# Design review: a minibinder for zinc-containing ferredoxin

The starting design was a helical minibinder of 81 residues, modeled against a zinc-containing ferredoxin. Its structures and those of its mutants were computed, not measured, so every effect on binding is a prediction.

Target sequence: MAIDPQFTENRAQVDTHKGHDVWGPVEEPEKLGVHGTHVAVDFDICLADGACLEDCPVDVFEWVETPDHPESERKADPANETQCIDCMLCVDVCPVDAIDVDAGRA

Starting binder: SLRRERLRKMARAMKKFYKVYQKGKVDELTLEDLHEMFKDVDPEEFERFLEEIRKRDGGRNAEFLEQLREKFREYVRARRN

Predicted structure:
């Protein structure tokens, strides 16, 4: 299972968080949506591997607590997506394909 | 895998540079600093990686990328001796 690269067409925008959008549906704690637009993380796929956060050269990602989520209880939030330089490292290193990056979406 | 390991080494080098760049202290980097920053990356691979990023970036981060490439090339020149 991988993030839908067309999520802005297939999902409703339902919230904002730290200046980035949240794309629904959201039904806590089991469904948390896709977070971000330029740099997007599907919180229902992310399993908190941490490679994206460790390897991002411009610190796009921050940990967010997600208690009782079935995949993991923290997620790599693209809190600083405006810093992204489109290097694609996070897409490549994510073991579950939870991340998509496309500057054209924003 | 070996490809992912190489990508992670390049990412770490960029991250070290980015932290110095954010503080406005790039001009204070010594050759020893550059060695510690870049010793684990393959020069030809890193040049290609930076060029691919420059192309995707479209100029948004041109100053950062230019300074990074300039300092990396300074390291490569010093390493030849």
């Amino acid at each position: 299972m991988a993030i839908d690269p067309q999520f802005t067409e297939n999902r409703a925008q339902v919230d904002t968080h730290k200046g980035h959008d949240v794309w629904g549906p959201v039904e806590e704690p089991e469904k948390l949506g896709v977070h971000g637009t330029h740099v997007a993380v599907d919180f229902d796929i992310c399993l908190a591997d941490g490679a994206c956060l460790e390897d991002c050269p411009v610190d796009v990602f921050e940990w967010v607590e997600t208690p009782d989520h079935p995949e993991s209880e923290r997620k790599a939030d693209p809190a600083n997506e405006t810093q992204c330089i489109d290097c694609m490292l996070c897409v490549d290193v994510c073991p579950v394909d939870a991340i998509d990056v496309d500057a054209g979406r924003a | 895998s070996l490809r992912r390991e190489r990508l992670r080494k390049m990412a770490r080098a960029m991250k070290k540079f980015y932290k110095v760049y954010q503080k406005g202290k790039v001009d204070e980097l010594t050759l020893e600093d550059l060695h510690e920053m870049f010793k684990d990356v393959d020069p030809e691979e890193f040049e290609r990686f930076l060029e691919e990023i420059r192309k995707r970036d479209g100029g948004r981060n041109a100053e950062f990328l230019e300074q990074l490439r300039e300092k990396f090339r300074e390291y490569v020149r010093a390493r030849r001796n």

Binder helix 1 lay across the target's Pro57, Val58 and Leu89, with Arg3, Arg8 and Lys15 forming salt bridges to target Asp92, Asp55 and Asp59, respectively. Helix 3, the following loop and helix 4 met the target loop running from Cys84 to Met88. Each mutant was built from and compared with the incumbent, the best design so far.

## Mutant 1: p.Phe49Met and p.Asp57Asn

With p.Phe49Met and p.Asp57Asn, the predicted grip on the target was tighter. In helix 3, Met49 rested on target Leu89, as phenylalanine had. In the loop, Asp57 had lacked a steady partner, whereas Asn57 hydrogen-bonded to target Asp86. Removing a negative charge beside that carboxylate plausibly helped, though neither edit was tested alone. This mutant became the incumbent.

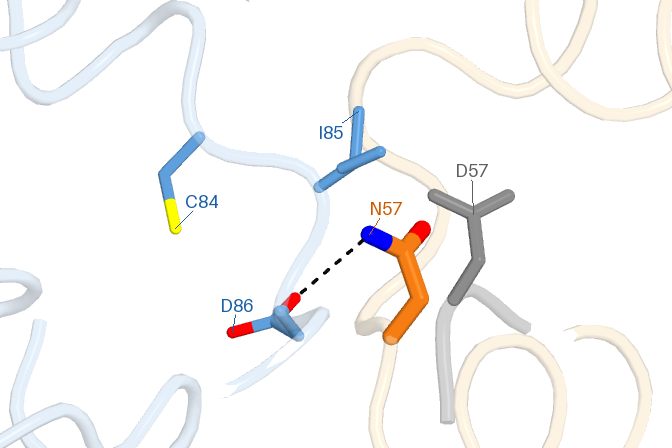
The p.Asp57Asn edit near target Cys84, Ile85 and Asp86, with the old side chain gray, the new one orange and target residues blue. Throughout, dashed lines are the polar contacts of just the one model drawn; the text counts only contacts that most of the models share.

## Mutant 2: p.Lys15Met

The p.Lys15Met edit did not appreciably move predicted binding. Lys15, in helix 1, had hydrogen-bonded to the target's Glu54 backbone and leaned on Pro57. Methionine kept the Pro57 contact and exchanged the bond for packing against target Asp55, apparently an even trade. The incumbent stayed.

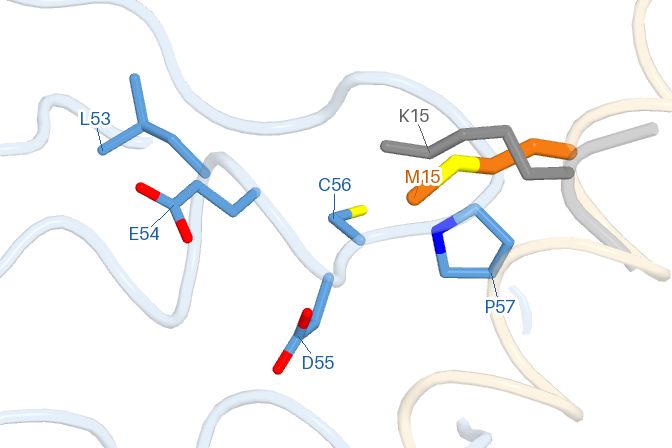
The p.Lys15Met edit beside target residues Leu53 to Pro57.

## Mutant 3: p.Lys15Gln and p.Tyr18Ile

Carrying p.Lys15Gln and p.Tyr18Ile, the binder was predicted to associate far less readily. Gln15 bonded to the target backbone at Glu54 and Asp55. Further along helix 1, Ile18 touched target Pro57 instead of Val58, and binder Arg8 lost its salt bridge to target Asp55. This pair alone could not apportion blame, and it was discarded.

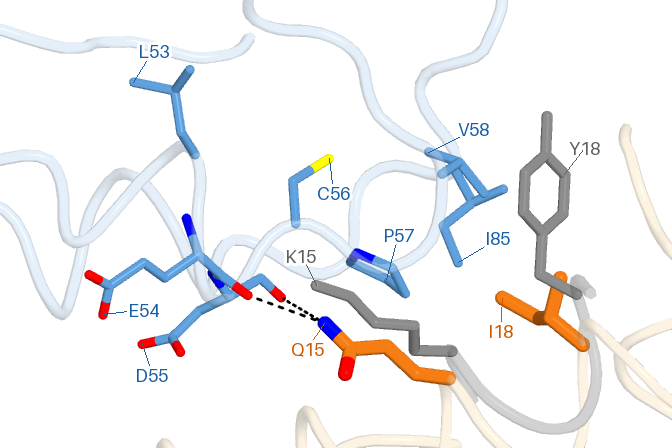
The p.Lys15Gln and p.Tyr18Ile edits with target Leu53 to Val58 and Ile85.

## Mutant 4: p.Ala11Tyr and p.Tyr18Met

The p.Ala11Tyr and p.Tyr18Met mutant's predicted grip was far looser. Ala11 in helix 1 had only grazed target Asp55, Pro57 and Leu89, while Tyr18 had rested on Val58. The mutant could not be placed reliably, so its contacts were unknown. Crowding at position 11 or loss of the ring at 18 could have been responsible.

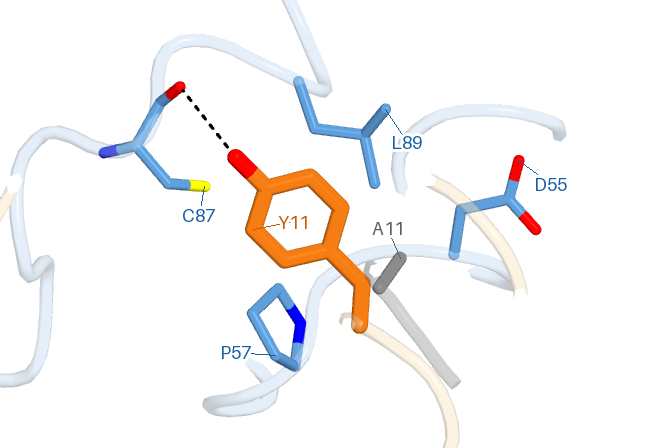
The p.Ala11Tyr edit among target Asp55, Pro57, Cys87 and Leu89.

## Mutant 5: p.Arg60Glu

The p.Arg60Glu edit left modeled binding about where it was. The loop's Arg60 had packed against and hydrogen-bonded to target His38, while glutamate found no lasting partner. That contact therefore seemed dispensable, but the incumbent was retained.

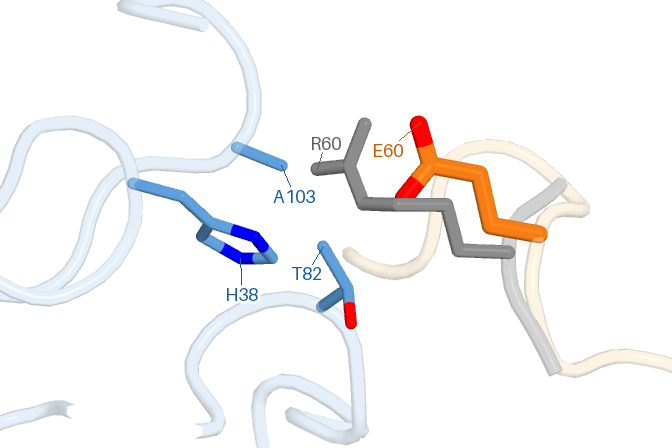
The p.Arg60Glu edit near target His38, Thr82 and Ala103.

## Mutant 6: p.Phe64Trp

With p.Phe64Trp, the binder was expected to associate less readily than the incumbent. Both rings packed from helix 4 onto target Val58 and Ile85, but binder Asn61 lost its hydrogen bonds to the target backbone at Thr82 and Cys84. The larger indole may have nudged the helix out of position.

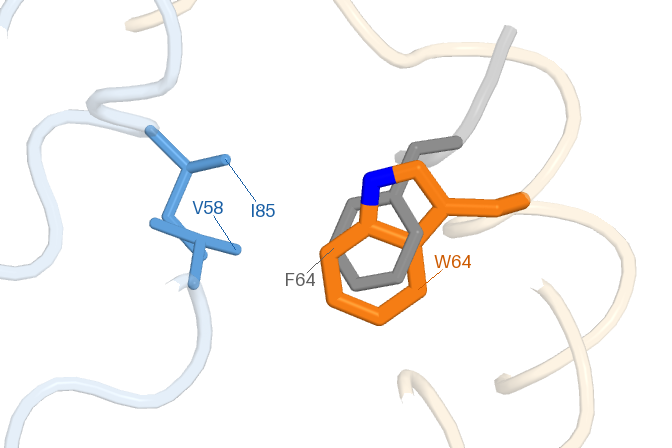
The p.Phe64Trp edit beside target Val58 and Ile85.

## Mutant 7: p.Arg3Thr and p.Ile53Val

Together, p.Arg3Thr and p.Ile53Val loosened the predicted grip. Threonine, early in helix 1, gave up arginine's salt bridge to target Asp92. Val53 in helix 3 preserved isoleucine's contacts with target Ile85 and Cys87. The lost charge pair was the likelier cause, though it was not isolated.

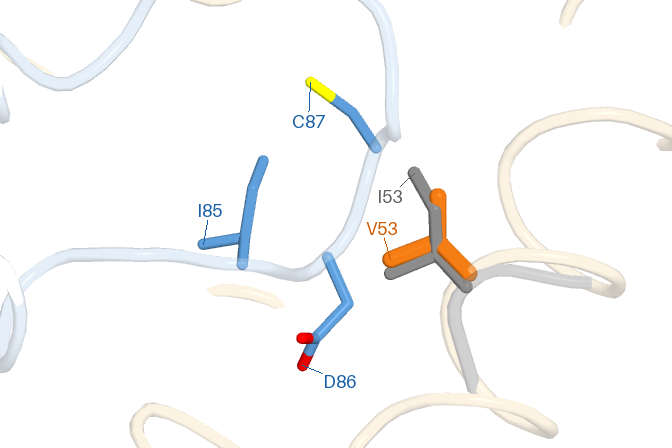
The p.Ile53Val edit against target Ile85, Asp86 and Cys87.

## Mutant 8: p.Lys15Gln

Alone, p.Lys15Gln made little difference to predicted binding and was not kept. Glutamine retained the target Pro57 contact and extended lysine's backbone bonding from Glu54 to Asp55 and Cys56, with no evident benefit. This pointed to p.Tyr18Ile as the main liability in mutant 3.

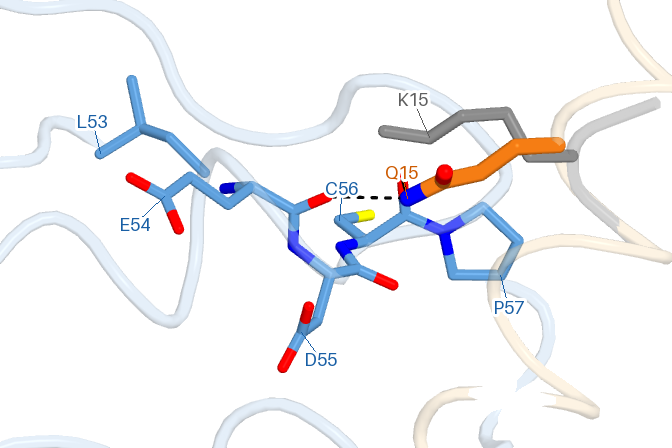
The p.Lys15Gln edit alongside target Leu53 to Pro57.

## Mutant 9: p.Met14Trp and p.Met49Val

The p.Met14Trp and p.Met49Val mutant was predicted to associate about as readily as the incumbent. In helix 1, position 14 switched from target Pro57 to Ile85, while the shorter Val49 lost hold of Leu89. Binder Arg4 replaced Arg3 in the salt bridge to target Asp92. Gains and losses may have canceled, and neither edit was carried forward.

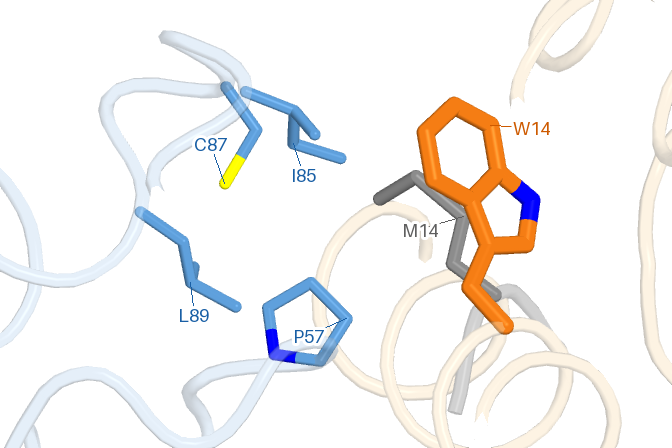
The p.Met14Trp edit with target Pro57, Ile85, Cys87 and Leu89.

## Mutant 10: p.Ile53Asn

With p.Ile53Asn, the computed grip was neither tighter nor looser. Asparagine still touched target Cys87 but left Ile85, which binder Met14 picked up. Position 53 apparently tolerated a polar side chain, although the incumbent stood.

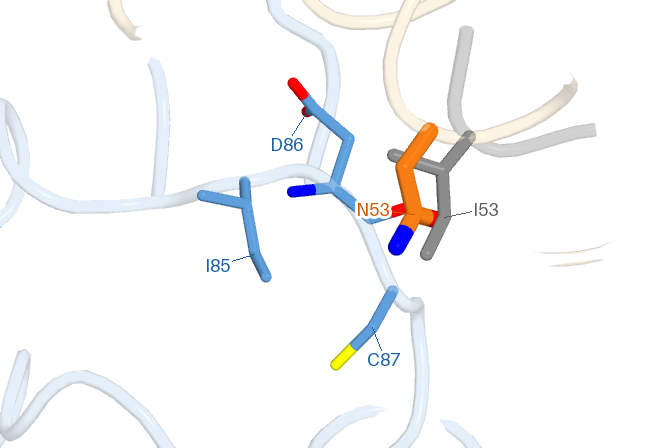
The p.Ile53Asn edit next to target Ile85, Asp86 and Cys87.

## Mutant 11: p.Phe64Leu

The p.Phe64Leu edit impaired predicted binding. Leucine lost target Val58 and only brushed Ile85, and binder Asn61 again lost its bonds to the target backbone. Since larger and smaller replacements had both fared worse, phenylalanine's particular size and shape seemed to matter.

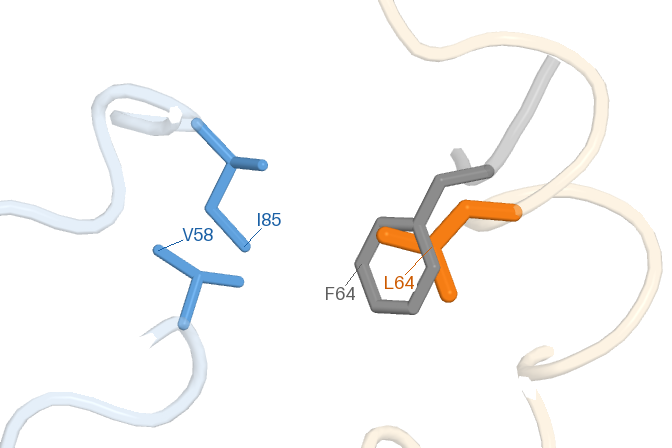
The p.Phe64Leu edit facing target Val58 and Ile85.

## Mutant 12: p.Tyr18Glu

With p.Tyr18Glu, the binder was expected to associate much less readily. A ring resting on target Val58 became a carboxylate close to target Asp59, and binder Phe64 also lost Val58. Repulsion probably compounded the lost packing. All replacements of Tyr18, charged or not, had appeared in poor mutants, suggesting that its ring was important.

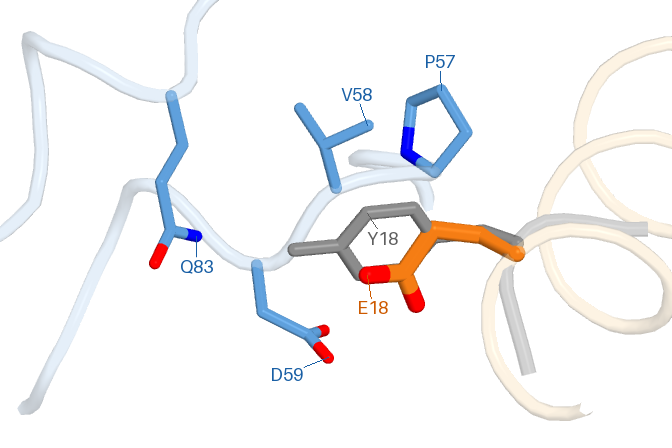
The p.Tyr18Glu edit near target Pro57, Val58, Asp59 and Gln83.

## Mutant 13: p.Leu7Asn and p.Phe64Pro

The predicted grip of the p.Leu7Asn and p.Phe64Pro mutant was looser. Asn7 in helix 1 kept leucine's contact with target Leu89 and added a hydrogen bond to Asp92. Pro64 abandoned target Val58 and Ile85, and proline also tends to disrupt helices. Losing Phe64 could have sufficed, leaving the effect of Asn7 unresolved.

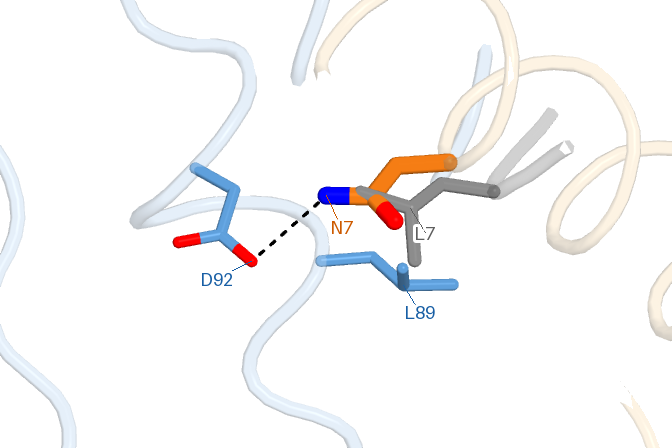
The p.Leu7Asn edit beside target Leu89 and Asp92.

## Mutant 14: p.Met49His

The p.Met49His edit improved predicted binding. Histidine gave up methionine's packing on target Leu89 and only skimmed Cys87, so its own contacts did not explain the gain. The benefit may have been indirect: binder Arg4 gained a salt bridge and a backbone hydrogen bond with target Asp92, and binder Arg8 settled on Leu89. This became the incumbent.

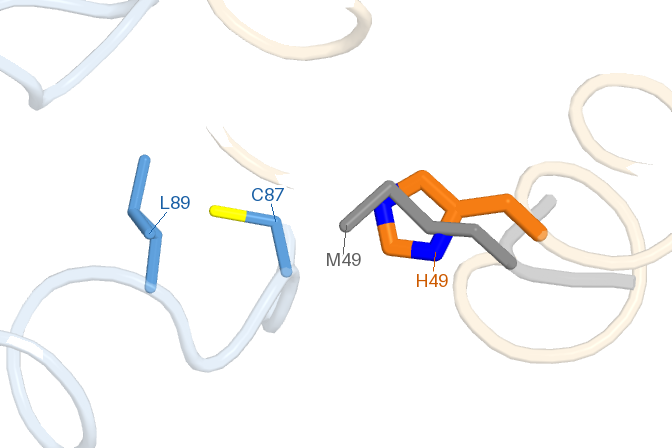
The p.Met49His edit near target Cys87 and Leu89.

## Mutant 15: p.Lys15Leu

With p.Lys15Leu, the binder was predicted to associate more readily, and its pose shifted. Position 15 left target Glu54 and Pro57 for the hydrophobic Ile85. Binder Arg4 moved from target Asp92 to a salt bridge with Glu54, and Arg3 traded its Asp92 salt bridge for a backbone bond.

Methionine and glutamine had been neutral here, so the gain probably reflected leucine's branched shape suiting the new seating. His49, absent from those earlier mutants, may also have enabled it. This mutant took over as incumbent.

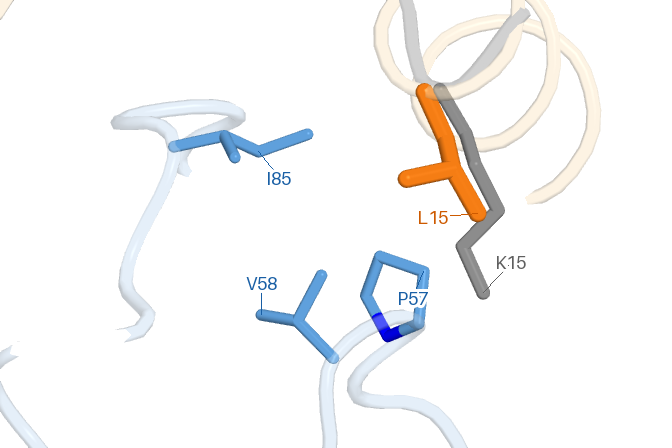
The p.Lys15Leu edit with target Pro57, Val58 and Ile85, the old binder overlaid on the new pose.

## Mutant 16: p.Arg56His and p.Asn61Tyr

Combining p.Arg56His and p.Asn61Tyr made the predicted grip far looser. The loop's Arg56 had lain on target Met88, paired with Asp100 and bonded to the Val101 backbone. Asn61 in helix 4 had hydrogen-bonded to target Asp86 and the Cys84 backbone. No dependable pose emerged. Histidine's shorter reach and tyrosine's bulk were both plausible causes.

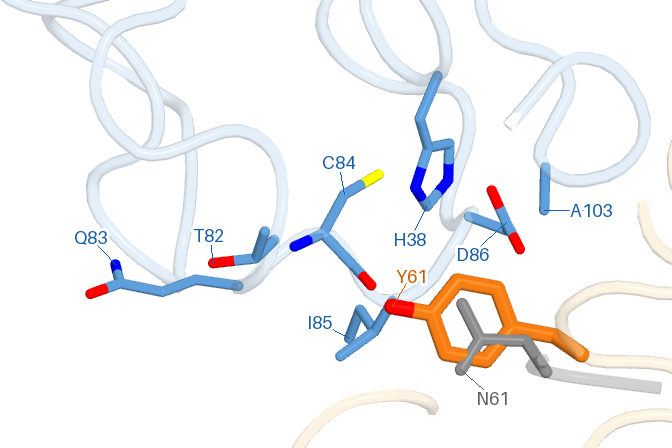
The p.Asn61Tyr edit overlaid on the earlier design's pose, near target His38, Thr82 to Asp86 and Ala103.

## Mutant 17: p.Met14Ser

The p.Met14Ser edit severely impaired predicted binding. Methionine had rested on target Cys87, whereas serine scarcely reached Ile85, and binder Arg8 lost its packing on target Asp55. Tryptophan had been tolerated in mutant 9, albeit in the earlier pose and with another edit, so position 14 appeared to need nonpolar bulk.

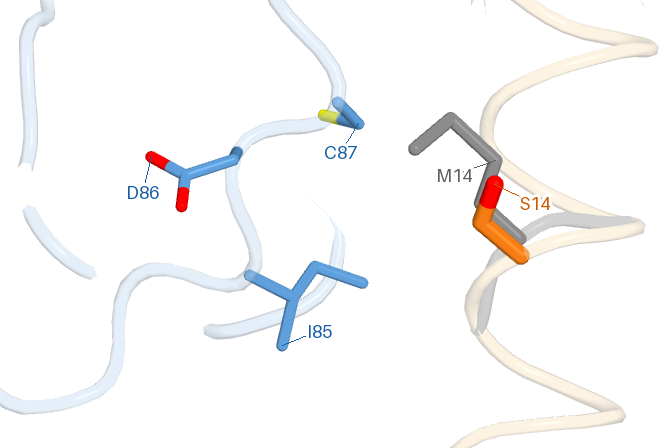
The p.Met14Ser edit beside target Ile85, Asp86 and Cys87.

## What the target favored

Mutant 15 was the best design overall, carrying p.Lys15Leu, p.Phe49His and p.Asp57Asn relative to the start. Its predicted binding was far better than the starting design's, and its interface was modeled with confidence.

Final binder: SLRRERLRKMARAMLKFYKVYQKGKVDELTLEDLHEMFKDVDPEEFERHLEEIRKRNGGRNAEFLEQLREKFREYVRARRN

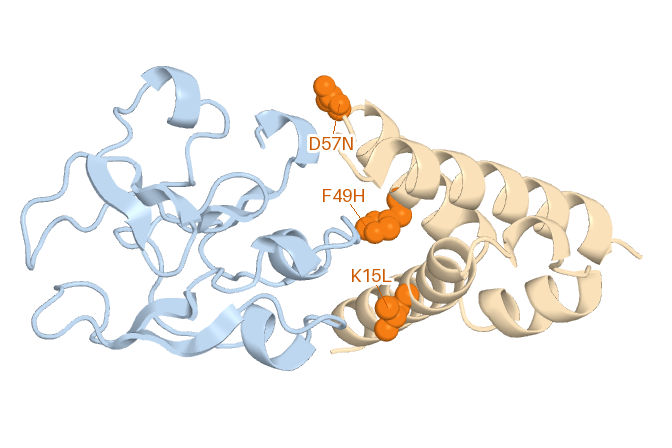
The final complex, with the target pale blue, the binder pale orange and side chains differing from the start as orange spheres.

The predictions favored a hydrophobic center ringed by polar contacts. Binder Leu15, Tyr18 and Phe64 gathered on target Ile85, while Leu7, Ala11 and Met14 covered target Cys87 and Leu89. Around them, binder Arg4, Arg8 and Arg56 paired with the target's acidic Glu54, Asp55 and Asp100, and Arg3 reached the Asp92 backbone. Binder His49 and Asn61 hydrogen-bonded to the target's Cys84 to Cys87 stretch, and the neutral Asn57 met Gly104.

The models argued against replacing Tyr18, especially with an acid, resizing Phe64 or cutting Met14 down to a small polar residue. Paired edits also suggested caution with bulk at 11 and with replacing Arg3, Arg56 or Asn61. Positions 53 and 60 looked more forgiving, though both were tested only before the pose shifted.